Mutations in a minibinder against a Halorussus zinc-ribbon domain-containing protein

The starting design is an 87-residue helical minibinder that lays its first two helices along a helical stretch of its target, a zinc-ribbon domain-containing protein from Halorussus. All structures and binding outcomes described here are computed, and none comes from an experiment.

Target sequence: MSDDANVSVDRTDREESGGDSEALRARVESLEETVETLTRRLSDLEGNVTWMARHQAAETGNGACPNCNTGGALTVERAPTGKKEVRCTNCDESLR

Starting design: SLEKKEKYLDILVKMFDQLEKQQEELEKKEFKDPEEALRLNQMMIKIVRMILDIKNKGPSEEKDKEFEELKKEYEKFKEKFEKLLKQ

The predicted pose of the binder on its target:
């Protein structure tokens, strides 16, 4: 007599048959949440890179451009205000 | 596809985490080469930008090429920093 609750209708079995797809979807959602945290990290990393590249160029007179990755492309000039301005001679970006 | 998206994101997040660990180890050793620190941050940025592209736009054949090139660049970078950590 195999009825009722045991073998019957209320099948976690049905949910199991869809489980691979839902597990994958859950995994992707978890990764996407991690990614949102990395979006904040990206802003910090970009600021660090800009600061380091500007500082290195100001001290050494050249350096790799963080925007186009061309080595030795940064040049240093003094603005009329006296501040050192760093510019890439390859892509023309100014590092402020 | 969802499977490809999961695979790319998982790999890229692991690559990012590995570089963070190398950065922390270099700091513990008081490694003070500004150019290498800059390049390490640049590599981490490239990884996060690809992560965001895949999250927002999904995988594509164009991204497959970019992913493989990034992965190759990361492996060379990782080997370089492993050598630096031995000094």
């Amino acid at each position: 007599m195999s009825d009722d609750a045991n073998v019957s209708v209320d099948r976690t079995d049905r949910e199991e048959s869809g489980g691979d797809s839902e597990a994958l979807r859950a995994r992707v959602e978890s990764l996407e949440e991690t990614v949102e945290t990395l979006t904040r990290r990206l802003s910090d990393l970009e600021g660090n890179v800009t600061w380091m590249a500007r500082h290195q160029a100001a001290e050494t007179g050249n350096g790799a451009c963080p925007n186009c990755n061309t080595g030795g492309a940064l040049t240093v000039e003094r603005a009329p205000t006296g501040k050192k301005e760093v510019r890439c001679t390859n892509c023309d970006e100014s590092l402020r | 596809s969802l499977e490809k998206k999961e695979k790319y994101l998982d790999i890229l997040v692991k690559m990012f985490d590995q570089l963070e660990k190398q950065q922390e180890e270099l700091e513990k050793k008081e490694f003070k080469d500004p150019e290498e620190a800059l390049r390490l941050n640049q590599m981490m940025i490239k990884i996060v930008r690809m992560i965001l592209d895949i999250k927002n736009k999904g995988p594509s054949e164009e991204k497959d090429k970019e992913f493989e090139e990034l992965k190759k660049e990361y492996e060379k970078f990782k080997e370089k920093f492993e050598k630096l950590l031995k000094q």

Binder L2, L9, V13 and F16 in helix 1 follow the target from L24 to L45, while binder L38, I45, V48 and I51 in helix 2 run back from target A53 to V35. Salt bridges to target R27, E32, R41 and E46 flank this largely nonpolar contact. Each candidate is made from, and compared with, the best design so far, called the parent sequence. All mutations are in the binder.

(1) V13I/Q42M changes a valine resting on target T34 and a glutamine resting on target V49. The modelled interface improves, and this candidate becomes the parent sequence. I13 keeps target T34 and also reaches L31, M42 stays against target V49, and binder K55 gains a salt bridge to target E36. Added nonpolar surface probably suits both sites, although neither mutation can be credited alone.

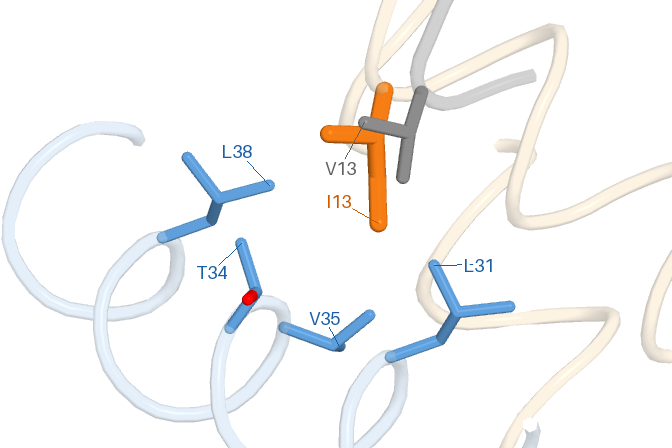
V13I beside target L31, T34, V35 and L38, with the old side chain in gray, the new one in orange and target residues in blue. Each close-up shows one of several predicted models, with close polar atoms joined by dashes; the text goes by what most predictions agree on, which may be fewer bonds.

(2) V48L/L52Y enlarges a valine that contacts target L38 and L42 and a leucine that only grazes target V35, T39 and L42. Predicted affinity is essentially unchanged, and the parent sequence stays. L48 keeps the same partners and Y52 settles against target T39, but binder M42 and M44 lose target V49 and L45, respectively. These changes may cancel.

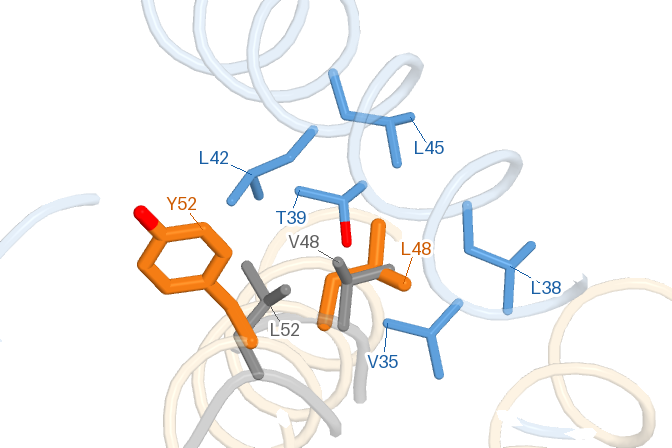
V48L/L52Y with target V35, L38, T39, L42 and L45.

(3) E35T/A37L/L52M alters three marginal positions: E35 skims target Q56, A37 skims target M52, and L52 lies near target V35, T39 and L42. The modelled interface holds level, so none is adopted. T35 hydrogen-bonds to target Q56 and binder M52 meets target T39 and L42, while L37 finds no lasting partner. Contacts lost by binder M44, R49 and K55 may offset the gains.

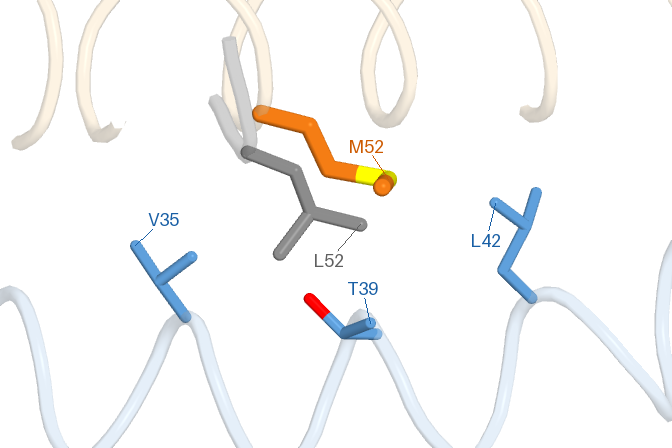
L52M with target V35, T39 and L42.

(4) E35Y/A37Y puts aromatic rings at the two positions that lightly brush target Q56 and M52. There is no appreciable change in predicted affinity, and the parent sequence is retained. Y35 now lies against target Q56 and Y37 against target M52, which suggests that extra contact at this edge is worth little.

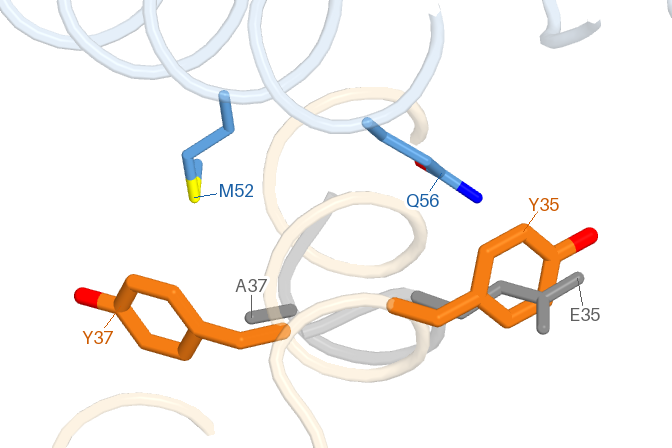
E35Y/A37Y with target M52 and Q56.

(5) D10Y/M42Y replaces an aspartate paired with target R27 and the methionine on target V49. The modelled interface is about as good as before, and neither mutation is kept. Y10 trades the salt bridge for contact with target L31. Y42 retains target V49, reaches P66, N67, E93 and L95, and hydrogen-bonds to E93, while binder L38 and R39 also engage the target loop around P66. The broader contact may only compensate for the lost charge pair.

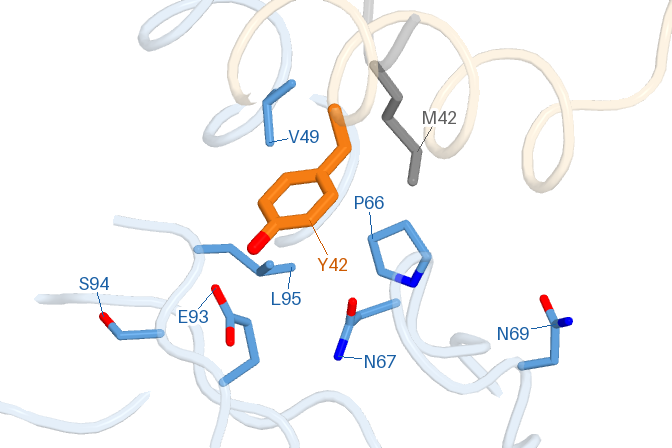
M42Y with target V49, P66, N67, N69, E93 and L95.

(6) L9I/R49E changes a leucine on target L31 and an arginine that lies on target L42 and forms a salt bridge with E46. Predicted affinity is far lower, and the candidate is discarded. The binder can no longer be placed reliably, so its contacts cannot be read. Repulsion between E49 and target E46 is a plausible cause, though L9I may contribute.

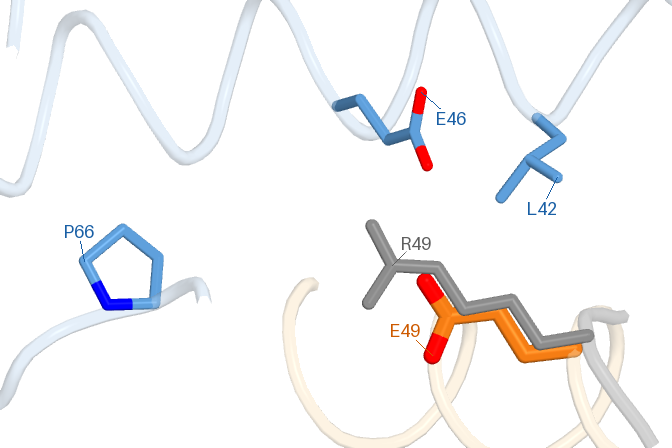
R49E with target L42, E46 and P66.

(7) F16I/K55Y/P59E replaces a phenylalanine on target L38 and L45, a lysine that touches target E32 and V35 and pairs with E36, and a loop proline with no persistent target contact. The modelled interface improves greatly, giving a new parent sequence. The binder shifts: I16 contacts target L38 and R41, Y55 keeps only target V35, and E59 remains free. Binder L2 moves to target R27 and L31, and binder K5 gives up its salt bridge to target E32 and meets L31. A smaller side chain at position 16 may let the helices seat better, but its effect is not isolated.

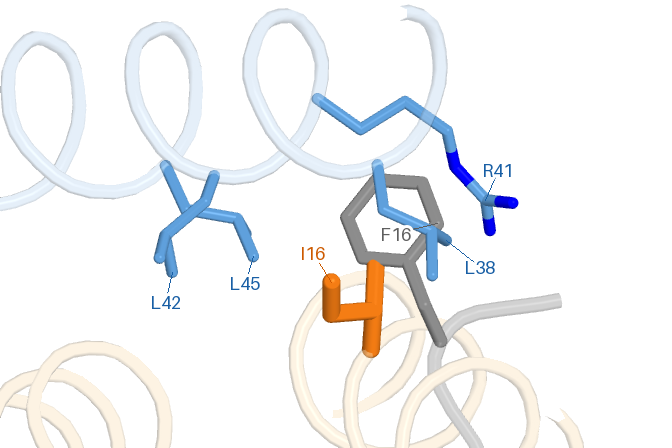
F16I with target L38, R41, L42 and L45.

(8) M50K/Y55L changes a methionine that makes no regular target contact and the tyrosine on target V35. Predicted affinity is higher, and both mutations pass into the parent sequence. Neither new side chain engages the target consistently, and binder L2, E6 and Q23 each lose a contact. The contacts do not explain the gain.

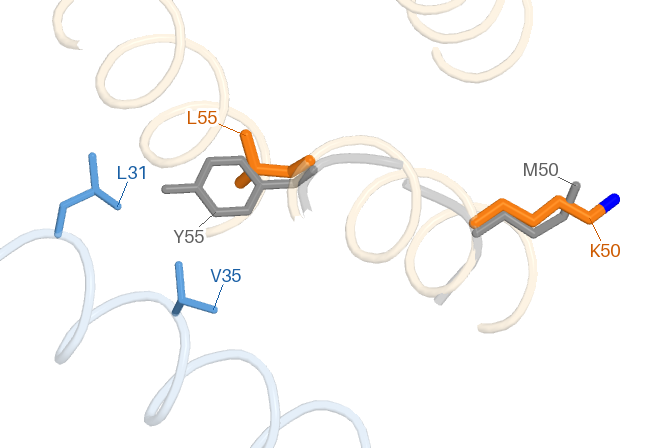
M50K/Y55L with target L31 and V35.

(9) L9K/E30G replaces the leucine now nestled among target L31, T34 and V35, and a loop glutamate with no stable target partner. The modelled interface deteriorates, so the parent sequence stands. K9 keeps target L31 and T34 but loses V35, G30 stays clear of the target, and binder K46 loses its hydrogen bond to target N69. A charge probably suits this largely nonpolar patch poorly, although glycine may also loosen the binder loop.

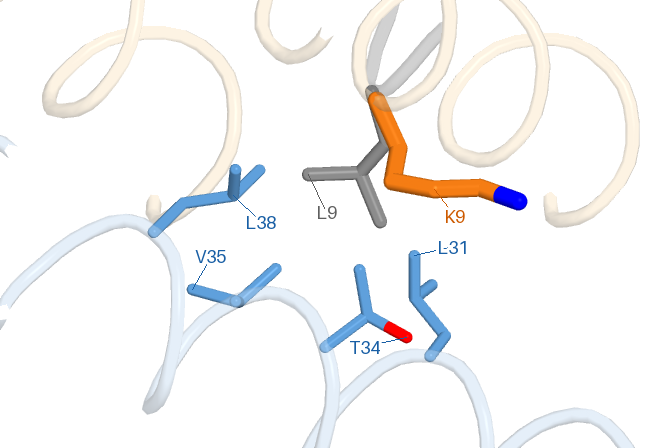
L9K with target L31, T34, V35 and L38.

(10) L19F/P34H changes a leucine on target L45 and a proline at the fringe of target Q56. Predicted affinity is lower, and the pair is dropped. Both new residues keep much the same contacts. Binder E35, I45 and L52 gain others, but E35 loses its hydrogen bond to the backbone of target G72 and binder L38 loses target V49. The larger side chains may disturb the neighboring fit.

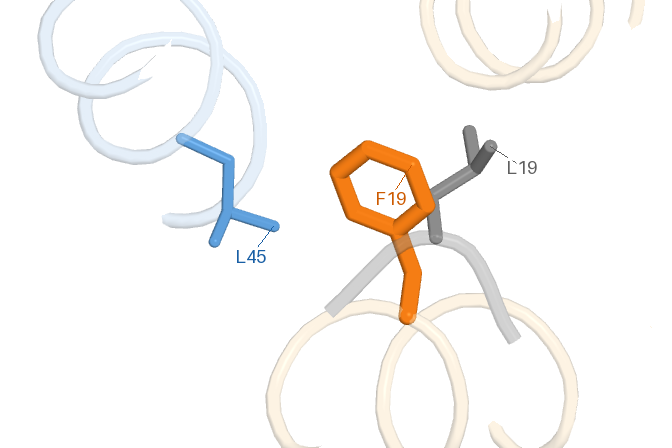
L19F with target L45.

(11) L9I/M42Q alters the leucine on target L31, T34 and V35, and the methionine that now spans target V49, A64, C65 and P66. The modelled interface deteriorates, and neither is carried forward. I9 loses target T34. Q42 keeps target V49 and P66 and hydrogen-bonds to N69 and the A64 backbone, but loses C65. Either loss of nonpolar contact could matter. L9I leaves the binder in place here, which points toward R49E in candidate 6, although the parent sequences differ.

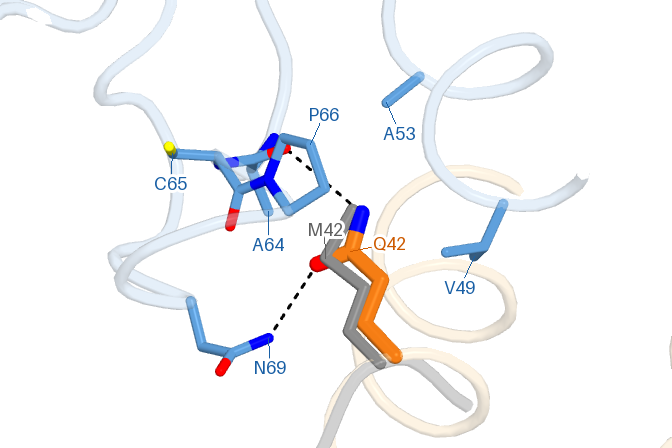
M42Q with target V49, A64, C65, P66 and N69.

(12) L9K/E20K places lysines at the leucine on target L31, T34 and V35 and at a glutamate that pairs with target R41 and touches L45. Predicted affinity is much lower, and the parent sequence is kept. The binder adopts a different pose, with K9 forming a salt bridge to target D20 and K20 only brushing target L31. The drop exceeds that of candidate 9, suggesting that a positive charge facing target R41 adds to the cost of L9K.

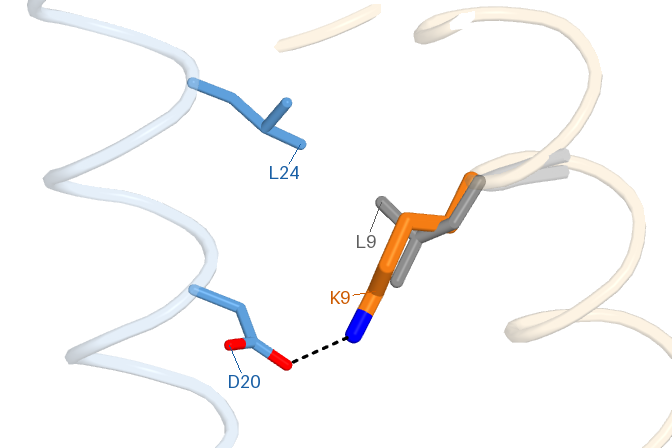
L9K with target D20 and L24, the old binder laid onto the new pose.

(13) E20G/M42Q removes the side chain that contacts target R41 and L45 and replaces the methionine between target V49 and the loop. The modelled interface deteriorates, and the candidate is set aside. G20 loses the salt bridge and scarcely reaches target L45, while Q42 makes the same hydrogen bonds as in candidate 11. These apparently cannot offset the losses, and glycine may also destabilize helix 1.

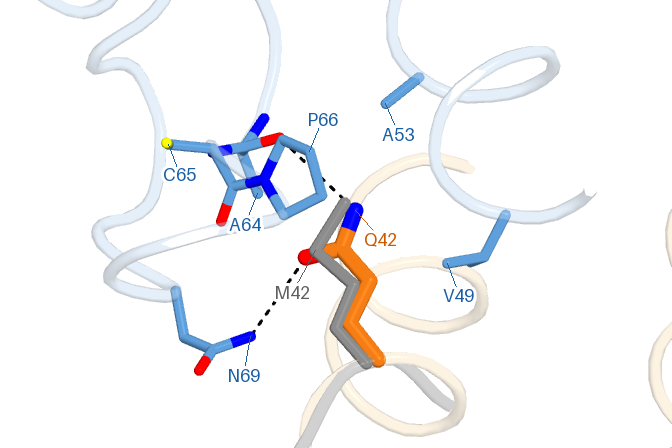
M42Q with target V49, A53, A64, P66 and N69.

(14) E27F/L38M/N41L changes a glutamate on target M52, a leucine on target V49, M52 and A53, and an asparagine just within reach of target V49. Predicted affinity is lower, leaving the parent sequence in place. F27 adds target W51, M38 exchanges target V49 for Q56, and L41 remains marginal. Binder K46 loses its hydrogen bond to target N69. That loss and the weaker cover of target V49 may outweigh the new aromatic contact.

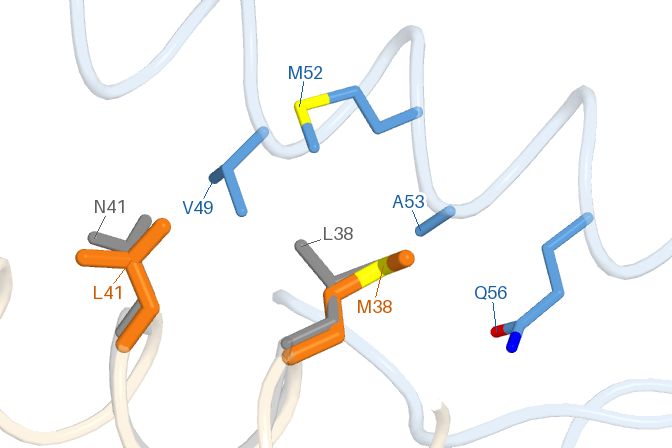
L38M/N41L with target V49, M52, A53 and Q56.

(15) I13P/M42Q replaces the isoleucine on target T34 and L38 along with the methionine on target V49, A64, C65 and P66. The modelled interface deteriorates, and both are rejected. P13 retains only target L38, and proline is likely to strain the helix. Q42 again hydrogen-bonds to the target loop, while binder R39 loses its bond to the backbone of target N69. All three M42Q candidates fare worse, consistent with a preference for methionine, but each carries another mutation.

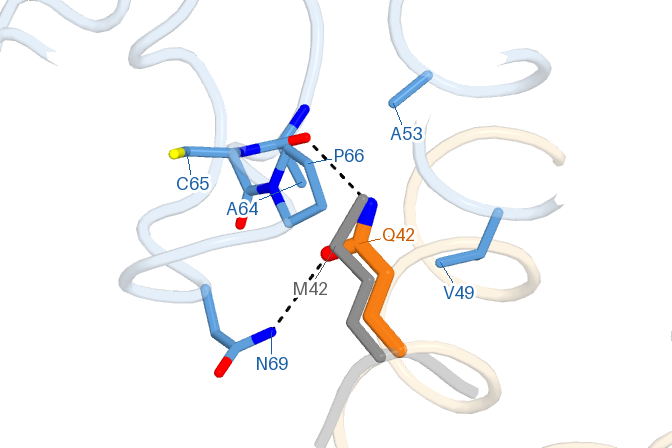
M42Q with target V49, A64, C65, P66 and N69.

(16) E6N/D17N/R39I changes acidic residues paired with target R27 and R41, respectively, and an arginine that touches target A64 and hydrogen-bonds to the N69 backbone. Predicted affinity is sharply lower, and the parent sequence remains. N6 contacts target L31 instead, N17 holds target R41 only by a hydrogen bond, and I39 keeps just target A64. Binder K46 also loses its bond to the backbone of target N67. The combined loss of salt bridges and loop hydrogen bonds is the likely cause.

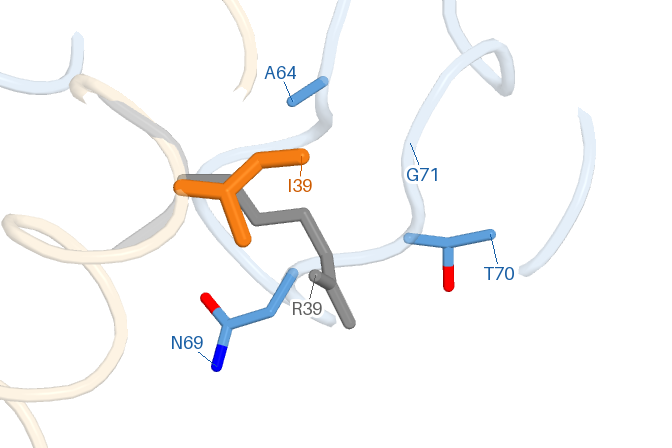
R39I with target A64, N69, T70 and G71.

The best design overall is candidate 8, which differs from the start by V13I/F16I/Q42M/M50K/K55L/P59E. Its predicted affinity is far higher than that of the starting design, and its interface is modelled with confidence.

Final design: SLEKKEKYLDILIKMIDQLEKQQEELEKKEFKDPEEALRLNMMMIKIVRKILDILNKGESEEKDKEFEELKKEYEKFKEKFEKLLKQ

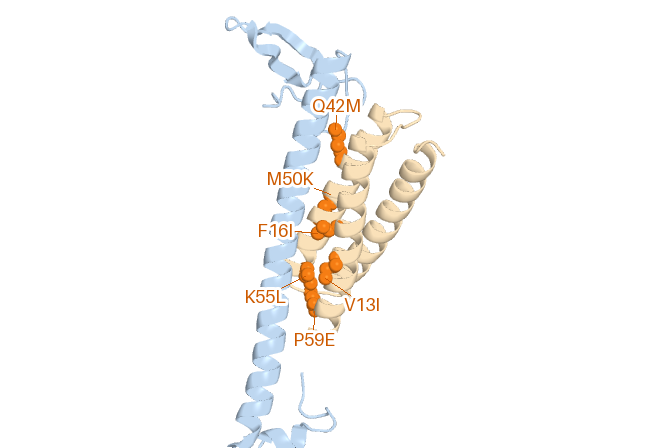
The whole final complex, with the target in pale blue, the binder in pale orange and the side chains that differ from the start as orange spheres.

The predictions favor aliphatic side chains along the target helix, with the caveat that every mutation was tested alongside others. Binder L9, I13, I16 and L19 cover the stretch from target L31 to L45, and binder L38, I45 and V48 cover target L42 to A53. Binder M42 links target V49 to the A64–P66 loop, where a large, mostly nonpolar side chain appears preferable to glutamine.

Around this core, the models favor complementary charges: binder E3 and E6 for target R27, binder D17 and E20 for target R41, and binder R49 for target E46. Binder E35, R39 and K46 supply hydrogen bonds to the target loop between P66 and G72. The predictions argue against reversing or removing these charges, putting lysine or isoleucine at binder position 9, and introducing proline or glycine into the contact face of helix 1. Extra bulk at binder positions 35, 37, 48 and 52 brings no predicted benefit in the combinations tried.